User: The binder covers an extended strand near the target's N-terminus and the helices beside it. The target is the Lin1244/Lin1753-like N-terminal domain-containing protein from Metabacillus bambusae, possibly just one domain of it.

Target: MAKDAYYFKHDANARNDPKIKSLINKYGIEGYGRFWVVIEMLREAERYKLENKKYIWEALAEQMKIEVKAARQFIKDCTEEFELFSADDHCFYSVSLLKRMTELDEIREKRREAAFKSWEGRS

Starting minibinder: GYLSYEEVKRLMREAAAEVPGAEFLLLFAVRKSPDRVTYIAAVRLGGSYYFFFGRFEAPRGDDAVRREDVEEWAREVVAVLRRELAAQ

Computed backbone of the complex, before any changes:
Amino acid sequence: MAKDAYYFKHDANARNDPKIKSLINKYGIEGYGRFWVVIEMLREAERYKLENKKYIWEALAEQMKIEVKAARQFIKDCTEEFELFSADDHCFYSVSLLKRMTELDEIREKRREAAFKSWEGRS
Amino acid sequence: GYLSYEEVKRLMREAAAEVPGAEFLLLFAVRKSPDRVTYIAAVRLGGSYYFFFGRFEAPRGDDAVRREDVEEWAREVVAVLRRELAAQ
């Protein structure tokens, strides 16, 4: 169902996010679009993190329609320069996305547990 | 039928053009699985950027999606842009 097509509004002039502005200054609006491509991949990833593995870097590059070296540099900049991502030795992720998705998963789990307890209480 | 990436891009560009002052900027297709794709359309209106997300079934193993699903998404995008324009 596409009836809930989401959008994100960014007020380029009135409510600047300095991290996003830095990204746009270096990579343009196309880079900001690529940032959302990466966020979408993270939303679908196991535990909302992407591993630091060759096949992951190749998939990112393909989805962003750039060279692998450029994709790695873009993620590095988003992590180290713009501070939009966090990383460890194994993976990278968005702290804000992880927080939002963790909160959503907790709501889903509470609903599932309540349904199970209702059925279990009938026995 | 199914629309290719380029046909989705054209349809979404035409949709944005229905709204005075809106400018279609970019379209990305993000594949997570063999049968699903997320399209991301970037539109500028006034002093703001809008990134619209459409999540579609893509059973052909490429970015191709049903025309009807894209047309519904396009209508939703136009509706949001018109509402945002009226609020300026």

How do they fit together?

Model: The binder's third strand pairs with the target's backbone around Tyr6 to His10, while its sheet rests against the helix carrying target Trp36. All structures and binding outcomes here are computed, not measured. Each candidate is compared with the template, the best design so far.

User: What happens with I40W and R55E, in strands two and three?

Model: Predicted affinity decreases sharply, and the model cannot place the binder reliably. Binder Ile40 sits against target Trp36 and Val37, where tryptophan may be too bulky. Glutamate at 55 would replace a salt bridge to target Glu40 with like charges. Either swap could be responsible.

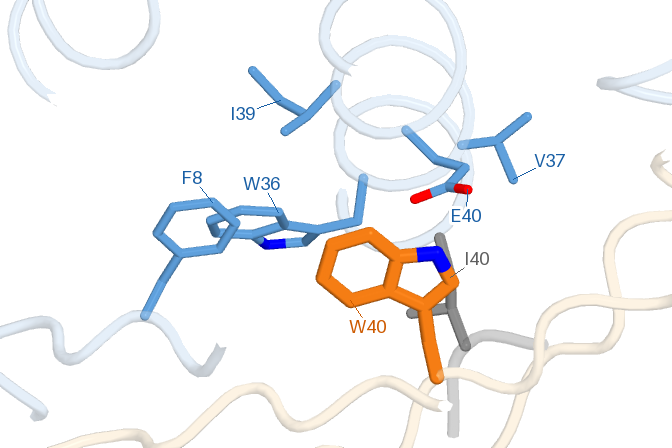
I40W near target Trp36, Val37 and Glu40, with the old side chain gray, the new one orange and target residues blue. Throughout, dashed lines are the polar contacts of just the one model drawn; some don't hold up in repeat predictions, and the text doesn't count them.

User: And Y49E with F51L, both in strand three?

Model: This candidate is far less likely to bind, by the model, and has no dependable pose. In the template, Tyr49 covers target His10, Ala12 and Ile29, while Phe51 meets target Tyr32 and Trp36. Losing both rings probably leaves this largely nonpolar surface poorly filled.

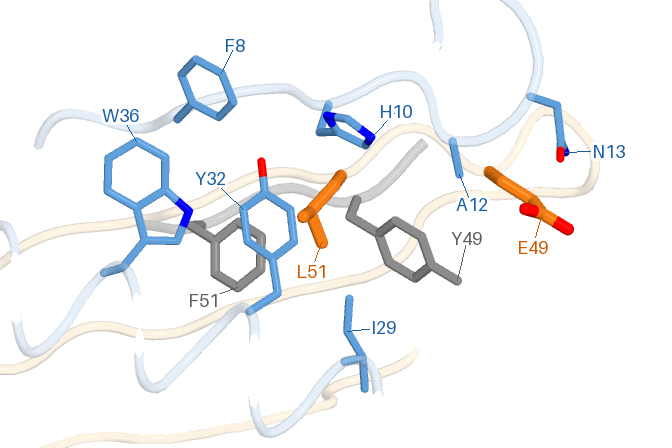
Y49E and F51L, laid onto the earlier pose, near target His10, Ile29, Tyr32 and Trp36.

User: What about F53I, further along that strand?

Model: It is predicted to weaken binding. Isoleucine keeps the backbone hydrogen bond and side-chain contact with target Tyr6, but trades Trp36 for Phe8. A ring seems better suited to reaching the target's tryptophan.

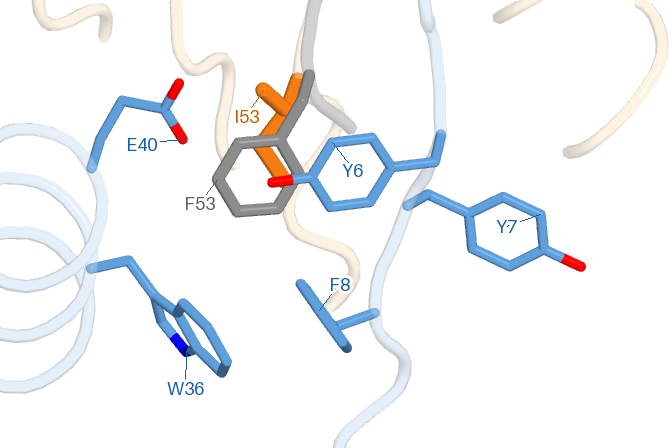
F53I beside target Tyr6, Phe8 and Trp36.

User: How do the loop swap K32Y and the strand swap F51Y fare?

Model: Predicted affinity increases, making this the template. Binder Tyr32 lies against target Glu44, as lysine does. Tyr51 retains the phenylalanine's contacts, adds target Gly33 and hydrogen-bonds to the backbone of target Ile29. Giving its hydroxyl a partner plausibly helps, though neither swap is tested alone.

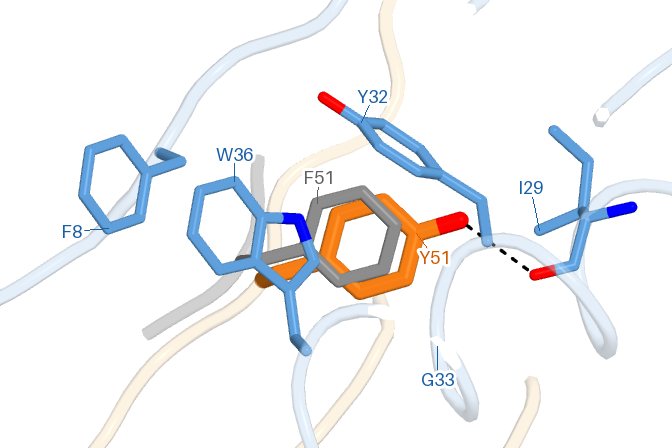
F51Y among target Phe8, Ile29, Tyr32, Gly33 and Trp36.

User: What does F28W do in strand one?

Model: It is predicted to strengthen binding and is carried forward. Tryptophan keeps the contacts with target Gly33, Arg34 and Val37 and extends to Glu30. Glycine's lack of a side chain probably leaves room for the broader ring to lie along the helix.

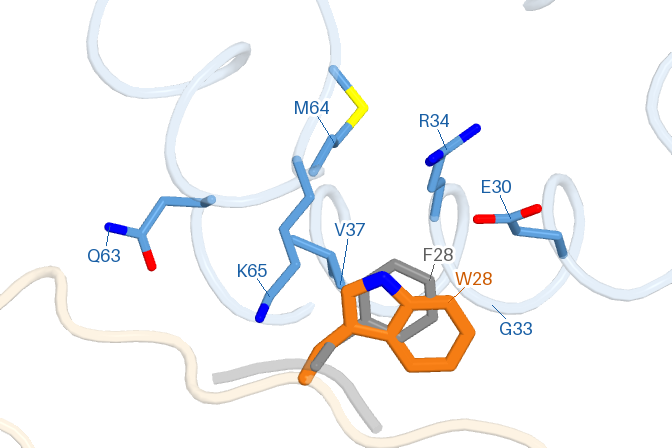
F28W near target Glu30, Gly33, Arg34 and Val37.

User: And R83S, in the second helix?

Model: It comes out behind in the prediction. Arginine only grazes target Tyr7, serine makes no lasting contact, and binder Arg55 stops packing against target Arg43. These small changes offer no clear explanation.

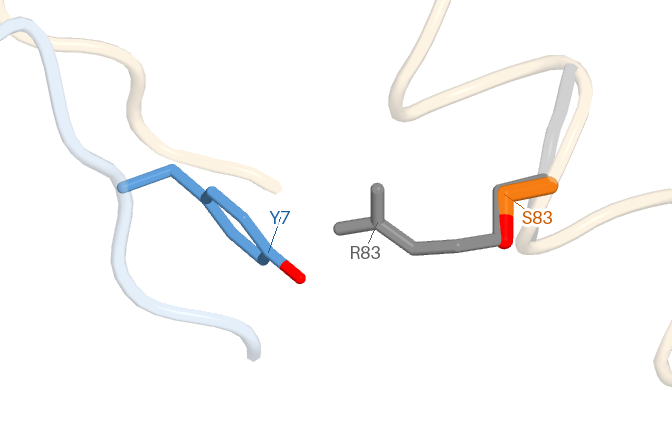
R83S near target Tyr7.

User: What about Y49L with R55F, in strand three?

Model: The pair is predicted to impair binding. Leu49 preserves the contacts with target His10 and Ile29. Phe55 still touches target Tyr6, but loses arginine's hydrogen bond to it, the salt bridge to Glu40 and the contact with Arg43. The missing polar bonds may matter, although Leu49 could contribute.

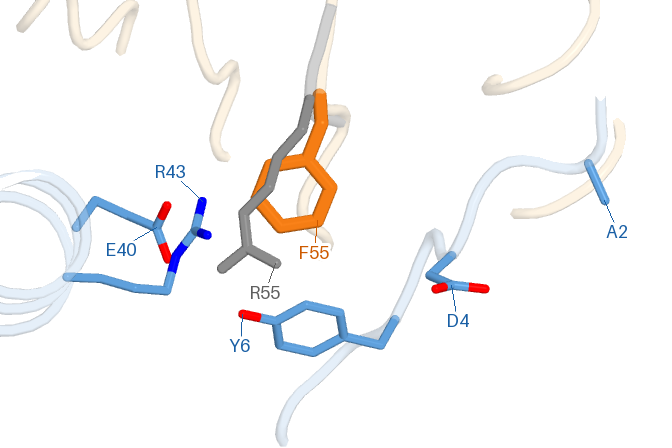
R55F near target Tyr6, Glu40 and Arg43.

User: How does A29L fare in strand one?

Model: Predicted affinity decreases. Both side chains merely brush target Gln63, but binder Tyr32 loses the contacts it has in the template with target Met41, Ala45 and Leu50. The extra bulk may displace that nearby loop.

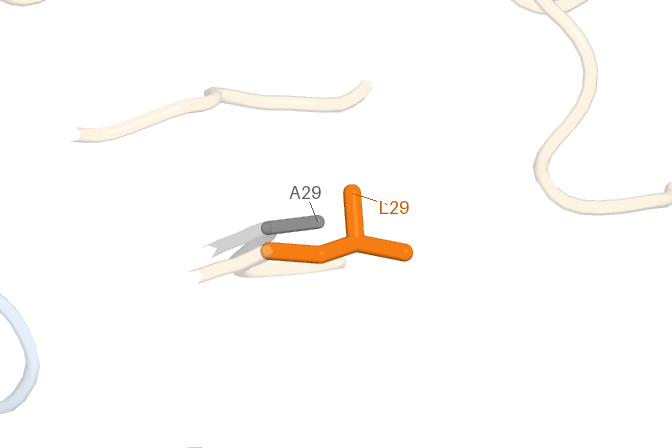
A29L, with no target residue close enough to be drawn.

User: And L26K in strand one, together with Y49L?

Model: This candidate is less likely to bind, by the model. Lys26 adds a salt bridge to target Glu30, which leucine only leans on, and Leu49 keeps tyrosine's partners. The contacts do not explain the decline. Both candidates with Leu49 fall behind, hinting at a preference for the ring without isolating it.

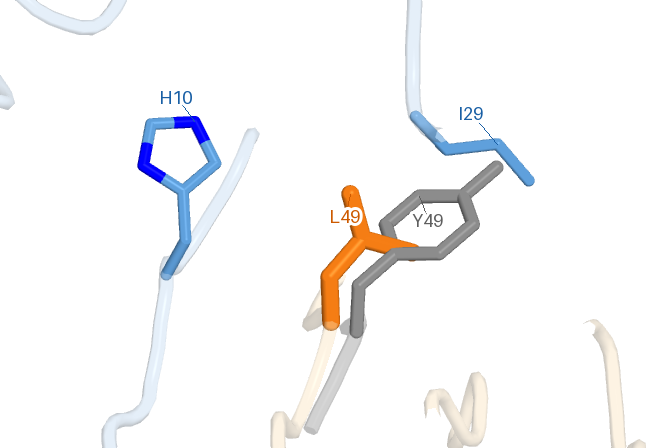
Y49L beside target His10 and Ile29.

User: What about Y50W in strand three with R83M in the second helix?

Model: They come out far behind in the prediction. Trp50 lies on target Tyr7 and Lys9 as tyrosine does, while Met83 gives up a faint touch on Tyr7. Binder Tyr32 again loses target Met41, Ala45 and Leu50, suggesting a shifted fit that cannot be assigned to either swap.

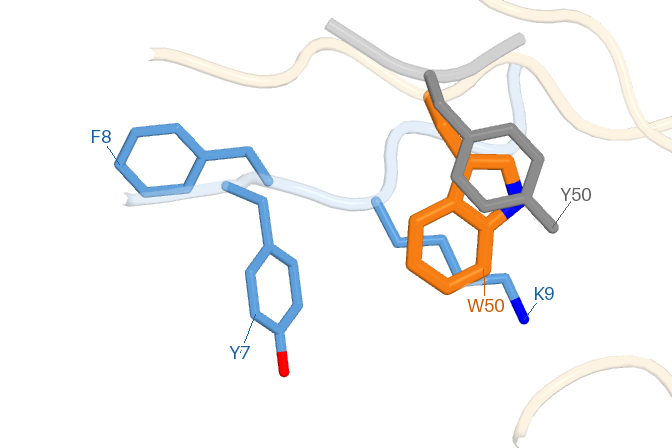
Y50W beside target Tyr7, Phe8 and Lys9.

User: And the strand swaps L27Y and F52H?

Model: Together they are predicted to weaken binding. Position 27 hardly reaches target Lys65 either way, and His52 keeps phenylalanine's contact with target Tyr7. The smaller, more polar ring may pack less well, but the contacts leave the cause open.

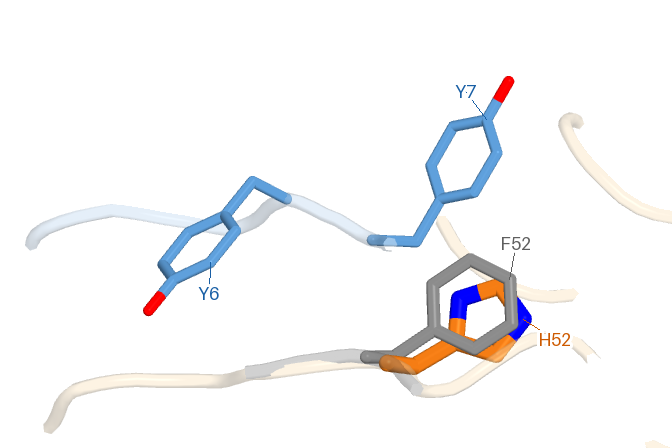
F52H near target Tyr6 and Tyr7.

User: What happens with L25Y in strand one and Y51R?

Model: Predicted affinity decreases steeply, with no reliable pose. Binder Leu25 only skims target Ile29, whereas Tyr51 nestles against target Tyr32, Gly33 and Trp36. Burying a charge there is the likelier problem, though the swaps are not separated.

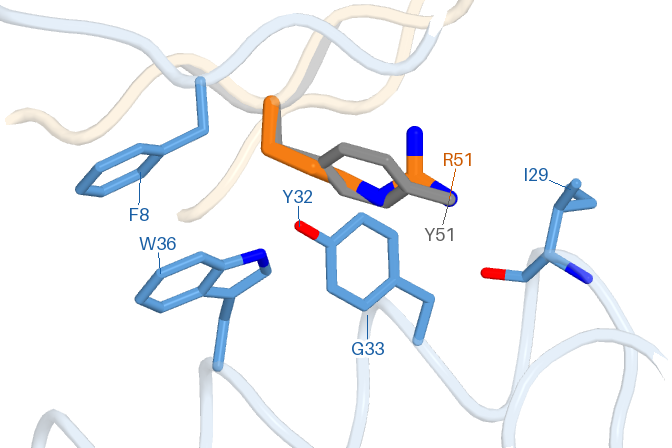
Y51R, laid onto the earlier pose, among target Phe8, Ile29, Tyr32 and Trp36.

User: And Y50D alone?

Model: It is predicted to impair binding severely, leaving the pose uncertain. Aspartate might attract target Lys9, but it probably cannot replace tyrosine's broad packing across that residue and Tyr7. It also tends to suit strands poorly.

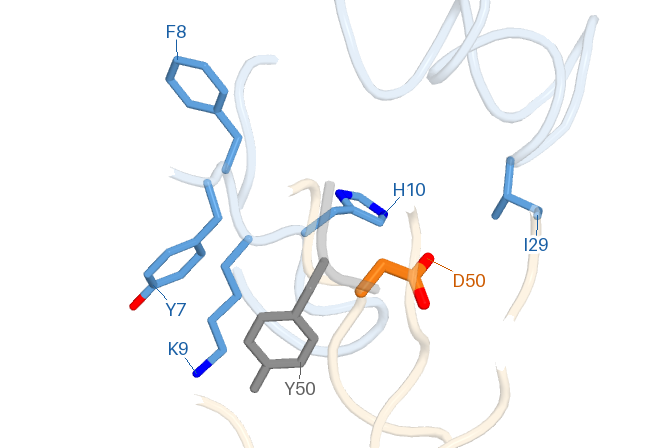
Y50D, laid onto the earlier pose, near target Tyr7 and Lys9.

User: What does E76G do in the second helix?

Model: It is predicted to improve binding and becomes the template. Glutamate rests against target Ala5, whereas glycine forms a backbone hydrogen bond with it. Removing the side chain apparently lets the chains approach, although binder Arg55 loses its packing against target Tyr6 and Arg43.

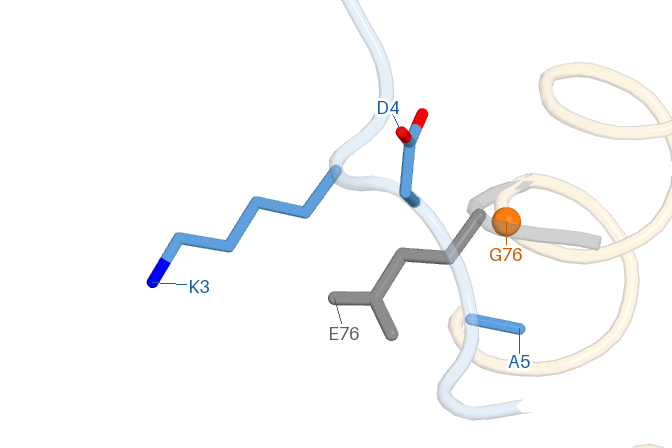
E76G near target Lys3, Asp4 and Ala5.

User: And S48G, at the start of strand three?

Model: Predicted affinity decreases. Serine contacts target Lys9, while glycine only brushes His10. Binder Gly47 loses its backbone bond to target Ala12, and Tyr51 loses target Trp36. Despite new contacts near the target's N-terminus, the added flexibility may loosen the strand pairing.

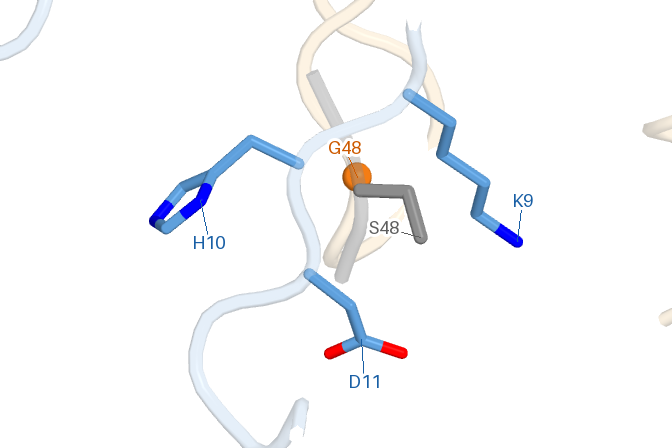
S48G near target Lys9, His10 and Asp11.

User: What about S4D, near the binder's N-terminus, with Y51L?

Model: The pair is predicted to weaken binding greatly. Neither residue at 4 holds onto the target. Leu51 keeps the backbone pairing and touches target Tyr32 and Trp36, but loses Gly33 and the hydrogen bond to Ile29. That points toward position 51, without excluding an indirect effect of Asp4.

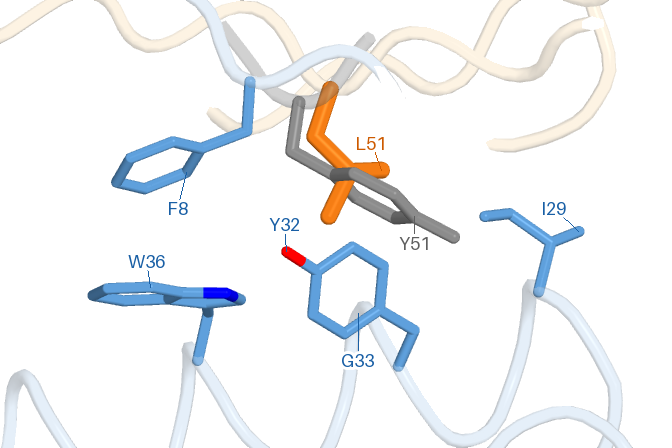
Y51L among target Phe8, Ile29, Tyr32, Gly33 and Trp36.

User: And A87R, at the end of the second helix?

Model: Predicted affinity is essentially unchanged, so the template stays. Neither side chain makes a persistent contact with the target.

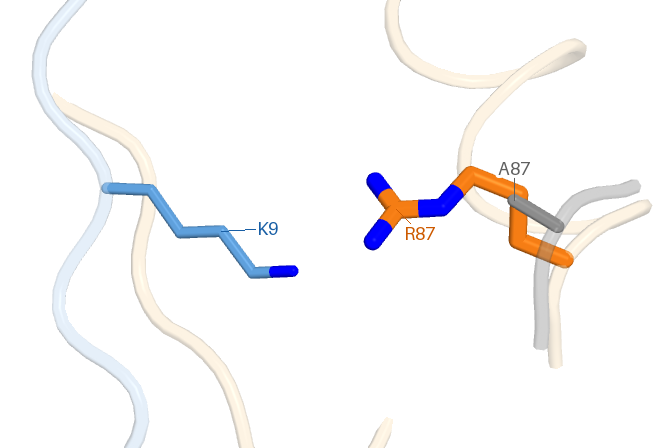
A87R with target Lys9.

User: How about R75I and V80M in that helix?

Model: This candidate is much less likely to bind, by the model. Ile75 gives up a slight touch on target Ala2, and Met80 keeps valine's contact with target Tyr7 but loses Asp4. Binder Tyr32 also leaves target Met41, Ala45 and Leu50. The longer methionine might disturb the fit, but either swap could contribute.

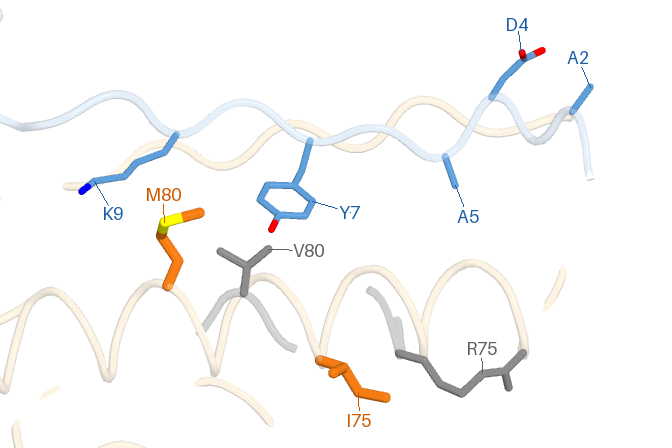
R75I and V80M near target Ala2, Asp4 and Tyr7.

User: Which design is best overall?

Model: The one carrying F28W, K32Y, F51Y and E76G. It comes out far ahead of the start in the prediction, with a confidently modelled interface.

Final sequence: GYLSYEEVKRLMREAAAEVPGAEFLLLWAVRYSPDRVTYIAAVRLGGSYYYFFGRFEAPRGDDAVRREDVEEWARGVVAVLRRELAAQ

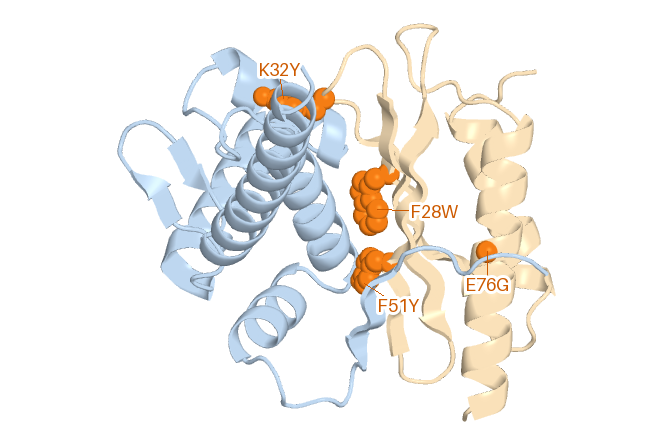
The final complex, with the target pale blue, the binder pale orange and the changed side chains as orange spheres.

User: So what does this target want from a binder?

Model: The predictions favor backbone pairing through binder positions 47, 49, 51 and 53, with aromatic side chains from 49 to 53. Tyr50 covers target Tyr7 and Lys9, Phe53 reaches target Trp36, and Tyr51 offers a hydroxyl to the backbone of target Ile29. They also favor tryptophan at 28 over target Gly33, and glycine at 76 beside target Ala5.

The best design retains compact hydrophobic residues at 40 and 80, Tyr32 against target Met41 and Leu50, and Arg55 paired with target Glu40, though those preferences rest on combined swaps. The predictions argue against charged or aliphatic replacements for the strand's rings, glycine at 48, extra bulk at 29 and trimming Arg83 to serine.